The starting design was a nanobody (VHH) modelled against a bacterial antibiotic biosynthesis monooxygenase, where it sat on a largely helical surface.

Target sequence: MQALVVEFLIHAPHVSAFEAAIIDNARASREREPGCRQFDVCRDPAAPRRFFLYELYDDEPAVQAHLQSAHFLQMNALTAGWVEKKTVWRYVRVAPG

Starting nanobody: EVQLVESGGGLVQPGRSLTLSCAASGFTSNFIFEGWYRQAPGKQRELVAAIVIGKTLYADSVKGRFTISRDNAKNSIYLQMNSLRPEDTALYYCARLILRGGFPLEVVWGQGTQVTVSS

This is the structural model for those sequences.
């Protein structure tokens, strides 16, 4: 399985709106993408502007389906100006297999 | 390399209209969305209008007044701004989401064009 780890740093005035948008994206990903197995949205309690996402996909085609989905692209269009920094790491989940 | 160049900004009176243009140059065949954003003094860059997978999105504050369109032959997008208000004063940017190597996705920004609405 392919894991995406995403960290966002969001400009302070937009944290609440970003949270709503990313939660909607997470729900849409789980409901509409057969290859999306998990989509966690986490906040850093010590740094309210920082979000951590753990996303799990069956394989590389499932990752590509997510990146090209209407809900992902609409979330990106809405939030692009609110994001101060975005970092993405890719992993293969080796356990549980 | 993709470059975006905005034009058409200026000083206009309230109630007047203005058309912004954004021309893209470079290799751009694999973009997924394109749109207009604005940044008012002291604020962050916010969505104005976008074309996402053939559908248009508008900020609530501009619905019915602004129209986004695309001319594929010129590789350009436009923002028709009608009934301009002082609150529309901002630096206007165009943007495209580009798939580069499949991942990560990259948003390409222009340098912006200033729109000032005052009497």
């Amino acid at each position: 399985m392919q894991a995406l780890v995403v960290e966002f740093l969001i400009h302070a005035p937009h944290v609440s709106a970003f949270e709503a948008a990313i939660i909607d994206n997470a729900r849409a990903s789980r409901e509409r993408e057969p290859g999306c197995r998990q989509f966690d949205v986490c906040r850093d309690p010590a740094a309210p502007r920082r979000f951590f996402l753990y996303e799990l996909y069956d394989d590389e085609p499932a990752v590509q389906a997510h990146l090209q989905s209407a809900h992902f692209l609409q979330m990106n269009a809405l939030t692009a100006g609110w994001v101060e920094k975005k970092t993405v790491w890719r992993y293969v989940r080796v356990a549980p297999g | 390399e993709v470059q975006l160049v905005e034009s058409g900004g200026g000083l206009v009176q309230p109630g007047r209209s203005l058309t912004l243009s954004c021309a893209a140059s470079g290799f751009t065949s694999n973009f997924i969305f394109e749109g207009w954003y604005r940044q008012a003094p002291g604020k962050q860059r916010e969505l104005v209008a976008a074309i996402v997978i053939g559908k248009t999105l508008y900020a609530d504050s501009v619905k019915g007044r602004f129209t986004i369109s695309r001319d594929n032959a010129k590789n350009s997008i436009y923002l028709q701004m009608n009934s301009l208000r002082p609150e529309d004063t901002a630096l206007y940017y165009c943007a495209r989401l580009i798939l580069r190597g499949g991942f990560p996705l990259e948003v390409v920004w222009g340098q912006g064009t200033q729109v000032t609405v005052s009497s």

Residues are numbered sequentially along each chain, not by an antibody scheme. All structures and outcomes were computed rather than measured, with each mutation's effect inferred from how a structure prediction rated the interface.

CDR1 and CDR2 lay along one target helix. Binder I32 rested on target L73, F33 on N76 and A77, V52 on L73 and Q74, and I53 on A70 and L73. In the framework, Y37 hydrogen-bonded to the backbone of target A77 and joined binder W109 against target A80. Binder L47 met target L78, while Q44 reached target H11 and H14, hydrogen-bonding to the former. From CDR3, F103 contacted target L67, V88 and R90, and L105 met target F72.

## Mutant 1: A50->L

Binder A50, in CDR2, only grazed target A77. With leucine there, the design was a far poorer predicted binder than the start. It could not be placed on the target with confidence, so the cause is uncertain, but there may have been too little room beside the helix for a larger side chain.

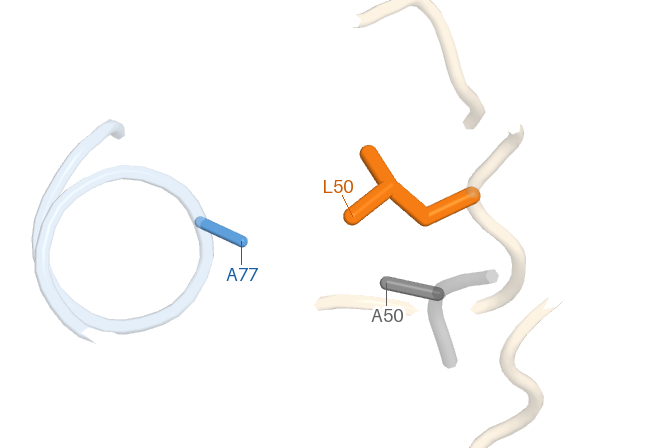
A50->L beside target A77, with the old side chain in gray, the new one in orange and the target in blue. Only one of the repeated predictions is pictured each time, with dashes for its possible hydrogen bonds; the text counts only contacts that most of the models share.

## Mutant 2: G102->H

In CDR3, G102 made glancing contact with target Q64 and L67. Histidine gave a much poorer predicted binder than the start, with no reliable pose. Its ring may have crowded the target or disturbed the shape of the loop.

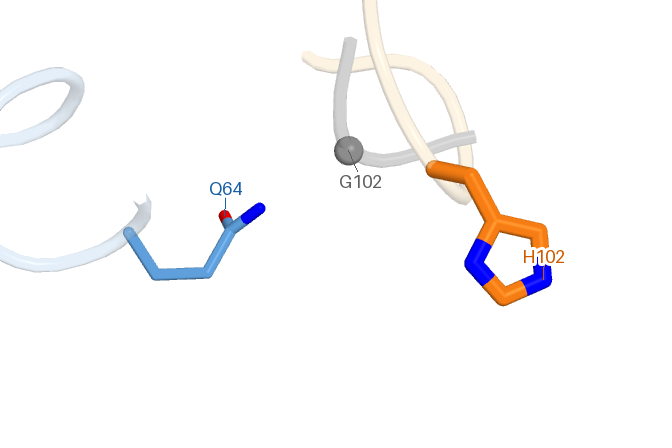
G102->H, overlaid on the earlier design's pose, with target Q64.

## Mutant 3: F103->Q

The ring of binder F103 lay against target L67, V88 and R90. The glutamine mutant was a far poorer predicted binder than the start, and its position on the target was uncertain. A polar amide was probably a poor substitute against leucine and valine.

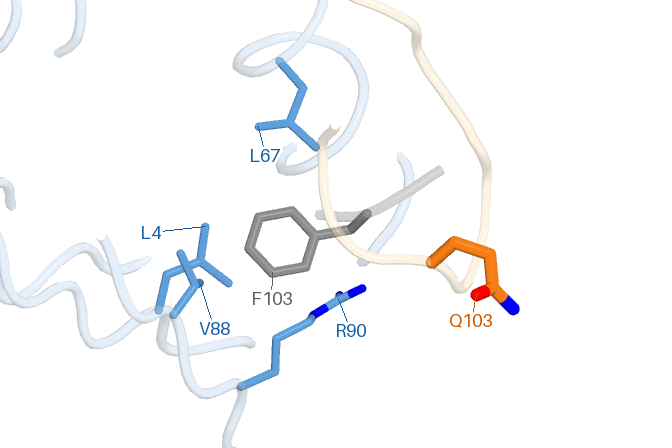
F103->Q, overlaid on the earlier design's pose, with target L4, L67, V88 and R90.

## Mutant 4: F103->G

This mutation removed the binder side chain that met target L67, V88 and R90. The result was a much poorer predicted binder than the start. No dependable pose emerged, but glycine would be expected both to leave that patch uncovered and to loosen CDR3.

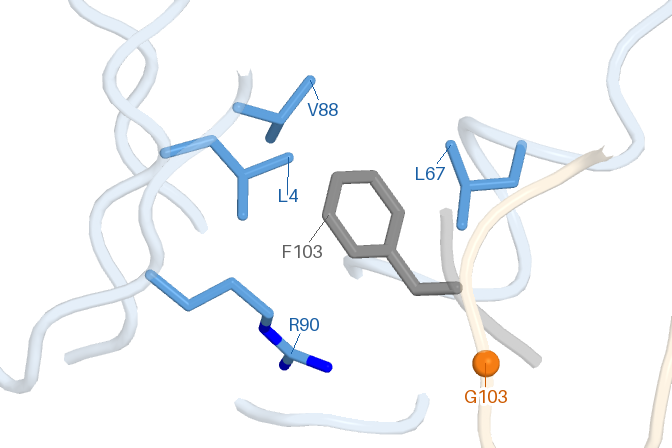
F103->G, superimposed on the earlier design's pose, with target L4, L67, V88 and R90.

## Mutant 5: L99->K

L99, in CDR3, only brushed target Q68. Lysine made the nanobody a far poorer predicted binder than the start and left its placement unresolved. So slight a contact hardly explains the loss; the leucine may instead have supported the fold of its own loop.

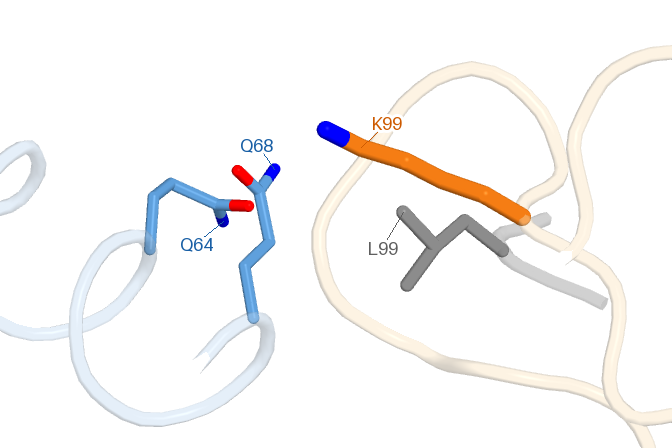
L99->K, overlaid on the earlier design's pose, with target Q64 and Q68.

## Mutant 6: L57->I

Binder L57, in CDR2, lay just within reach of target Q74. Its isomer isoleucine gave a poorer predicted binder than the start. There was no trustworthy pose to inspect, but since size and hydrophobicity were preserved, branching closer to the backbone was a plausible cause.

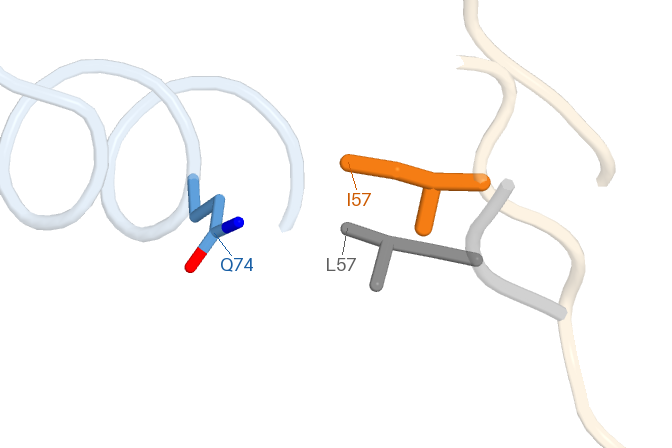
L57->I beside target Q74.

## Mutant 7: F103->K

A flexible, positively charged side chain replaced the binder's ring at target L67, V88 and R90. Against the start, this was a far poorer predicted binder, and it lacked a convincing pose. The charge probably suited neither the nonpolar patch nor the like charge of target R90.

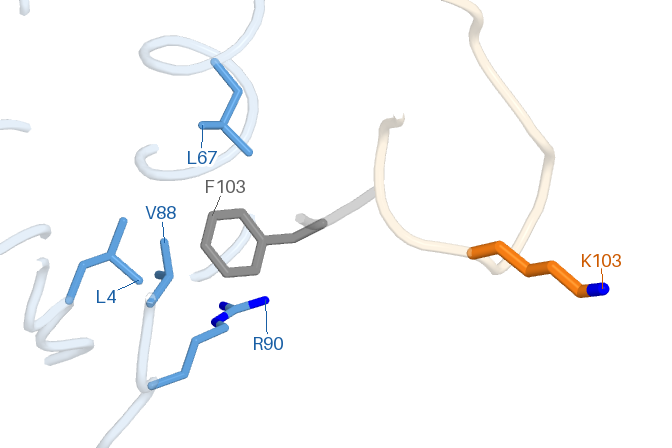
F103->K, superimposed on the earlier design's pose, with target L4, L67, V88 and R90.

## Mutant 8: F33->W

In CDR1, F33 rested on target N76 and A77. Tryptophan produced a far better predicted binder, which replaced the start as the running best. W33 kept both contacts, extended to target A80 and formed a hydrogen bond with target N76. The indole offers a broader face than phenylalanine as well as an NH donor, and both likely helped.

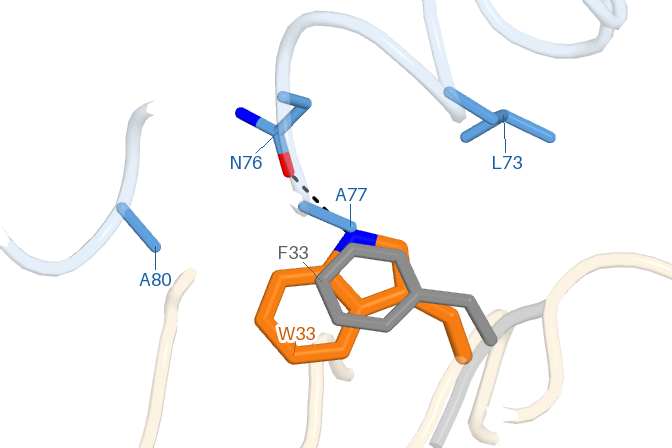
F33->W with target L73, N76, A77 and A80.

## Mutant 9: W33->S

Binder W33 covered target N76, A77 and A80 and hydrogen-bonded to N76. Cutting it back to serine gave a much poorer predicted binder than the running best. S33 made no lasting contact, and binder W109 lost its contact with target G81, although L57 settled against target Q74. Serine can form hydrogen bonds, but it was apparently too short to reach the helix.

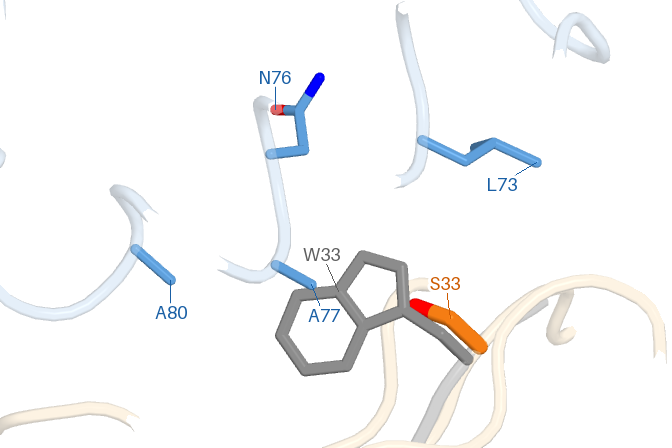
W33->S with target L73, N76, A77 and A80.

## Mutant 10: P104->D

P104, in CDR3, had no consistent contact with the target. The aspartate mutant was a better predicted binder, and D104 joined W33 in the running best. Aspartate made no consistent contact either, but binder L47 gained packing with target L78, as did V52 and L57 with target Q74. The benefit was presumably indirect, perhaps through a change in CDR3 that let the nanobody seat more closely.

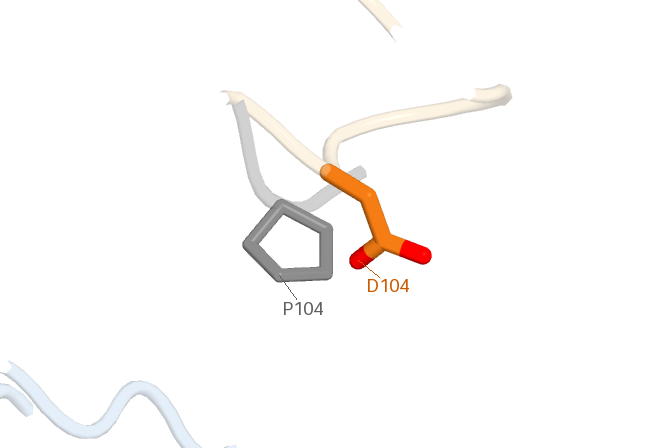
P104->D, with no target residue near enough to be drawn.

## Mutant 11: I53->S

Binder I53, in CDR2, leaned on target A70 and L73. With serine, predicted binding was about the same, and the running best kept isoleucine. S53 only skimmed target L73, which suggests that the lost packing had contributed little.

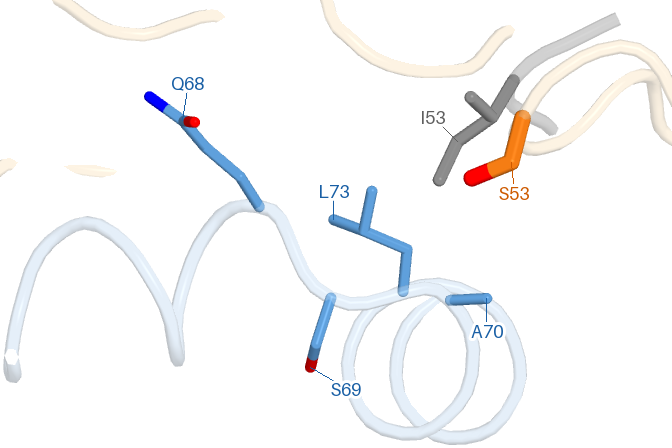
I53->S with target Q68, S69, A70 and L73.

## Mutant 12: W33->L

In the running best, W33 spanned target L73, N76, A77 and A80 and held its hydrogen bond to N76. Leucine made a poorer predicted binder. L33 retained only target L73 and A77. Elsewhere, binder L47 gained target A77, and F103 traded target E60, Q64 and L67 for V88. Leucine seemed to supply some of the nonpolar cover, but it lacked the indole's reach and donor.

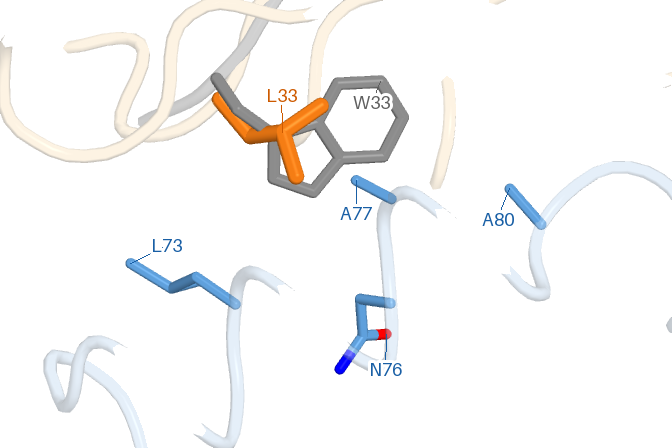
W33->L with target L73, N76, A77 and A80.

## Mutant 13: F103->L

Binder F103 now sat among target E60, V63, Q64, L67 and R90. The leucine mutant was roughly level with the running best as a predicted binder and was not carried forward. L103 kept all of those partners except E60. Taken with the glutamine, glycine and lysine mutants, this suggested that the site needed hydrophobic bulk, though not necessarily a ring.

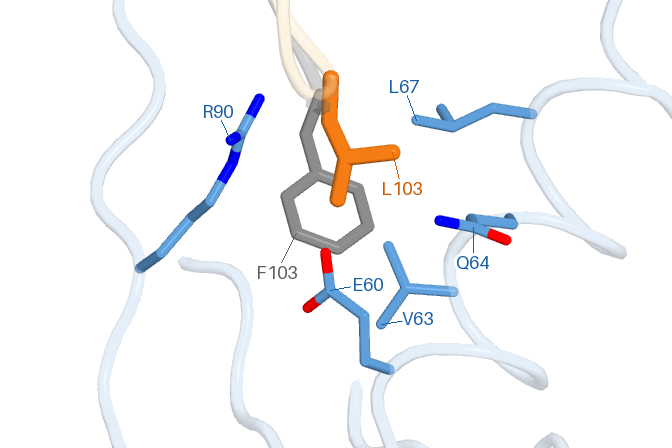
F103->L with target E60, V63, Q64, L67 and R90.

## Mutant 14: G102->P

The backbone of binder G102 formed a hydrogen bond with target Q64 in the running best. Proline yielded a better predicted binder and was carried forward with W33 and D104. P102 made the same bond, so no new contact explained the gain. Its compact ring may have held the backbone in a suitable turn, which neither flexible glycine nor the bulkier histidine tried earlier would enforce.

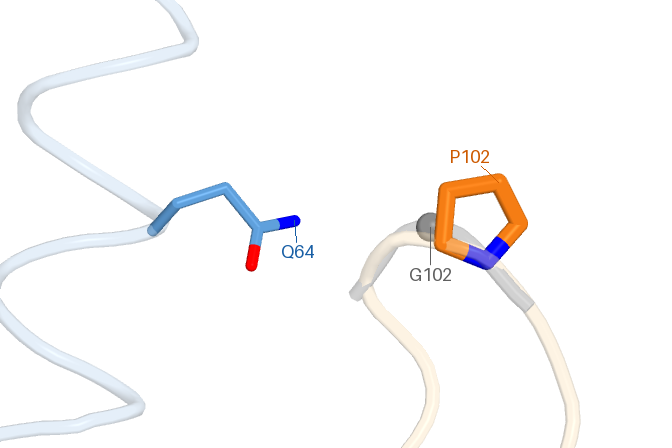
G102->P beside target Q64.

## Mutant 15: V52->N

In CDR2, V52 pressed against target L73 and Q74. A far poorer predicted binder than the running best resulted from the change to asparagine. N52 kept only target L73, and the nanobody shifted. Binder I32 moved from target L73 to L67 and F72, I53 left target A70 and L73, and L47 picked up target A77. The polar amide probably unsettled the hydrophobic cluster around target L73.

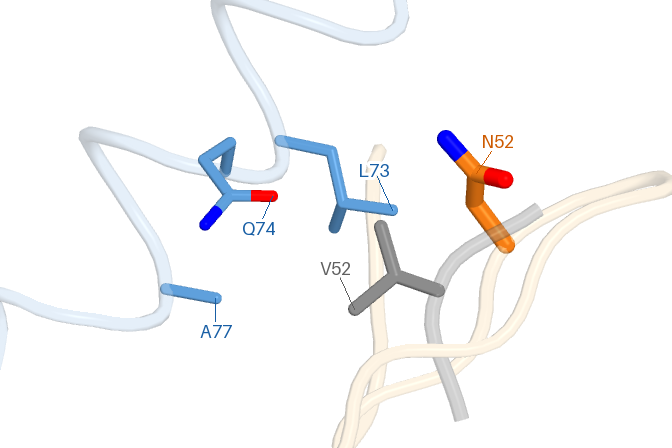
V52->N with target L73, Q74 and A77.

## Mutant 16: F103->H

A smaller, polar ring replaced binder F103 amid target E60, V63, Q64, L67 and R90. This mutant was a poorer predicted binder than the running best. H103 hydrogen-bonded to target E60, Q64 and R90 but no longer packed against V63 or L67, and binder W33 lost target L73. The new bonds evidently did not repay the lost nonpolar contact, perhaps because polar groups must give up water to form them.

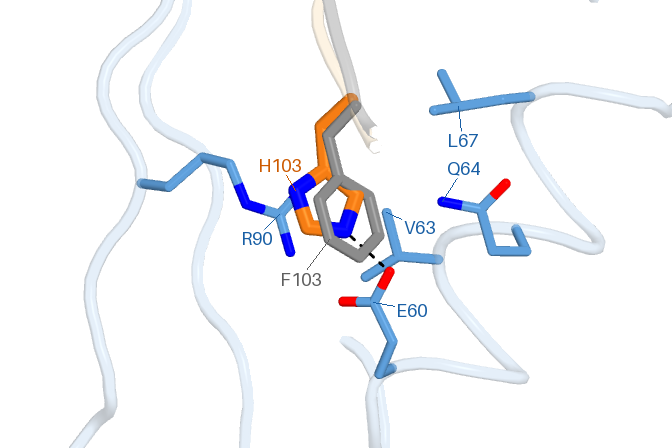
F103->H with target E60, V63, Q64, L67 and R90.

## Mutant 17: L97->Y

Binder L97, at the base of CDR3, lightly touched target L73 and N76. Tyrosine left the design a much poorer predicted binder than the running best. Y97 packed more fully against both residues, but binder L105 came away from target F72. The larger ring may have made its contacts at the expense of the surrounding fit.

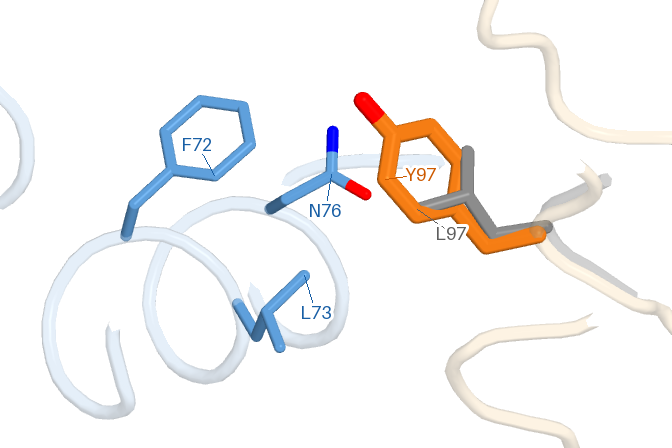
L97->Y with target F72, L73 and N76.

## The final design and the target's preferences

The best design overall was mutant 14, which carried F33->W + G102->P + P104->D. It was a far better predicted binder than the start, and its interface was modelled with confidence.

Final nanobody: EVQLVESGGGLVQPGRSLTLSCAASGFTSNFIWEGWYRQAPGKQRELVAAIVIGKTLYADSVKGRFTISRDNAKNSIYLQMNSLRPEDTALYYCARLILRGPFDLEVVWGQGTQVTVSS

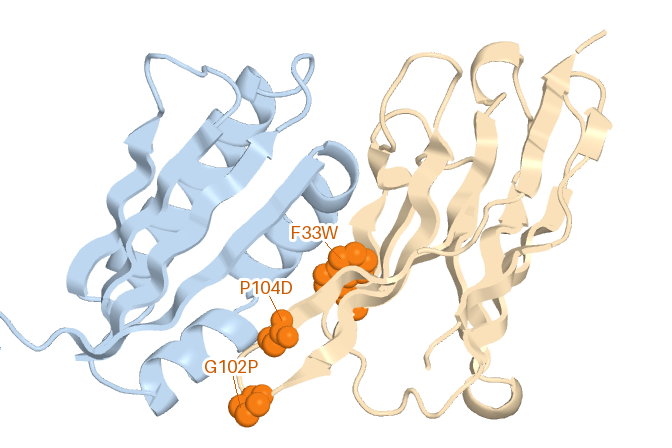
The whole final complex, with the target in pale blue, the binder in pale orange and the side chains that differ from the start as orange spheres.

The predictions favored two nonpolar anchors on the binder. At position 33 they preferred tryptophan, broad enough to span target L73, N76, A77 and A80 while hydrogen-bonding to N76. At position 103 they preferred phenylalanine or leucine, set against target V63 and L67 and bordered by Q64 and R90. Hydrophobic V52 appeared to hold the binder in place over target L73, whereas neighboring I53 tolerated serine. Framework residues Y37, Q44 and W109 extended the interface, but were never varied.

In CDR3, the predictions favored proline at 102, with its backbone bond to target Q64, and aspartate at 104, both probably for their effect on loop shape. They disfavored smaller side chains at binder position 33, glycine or polar and charged residues at 103, and asparagine at 52. They also argued against treating light contact as free space, since A50->L, L57->I, L97->Y, L99->K and G102->H all gave poorer predicted binders. Added hydrogen bonds and contacts were favored only where the main nonpolar packing survived.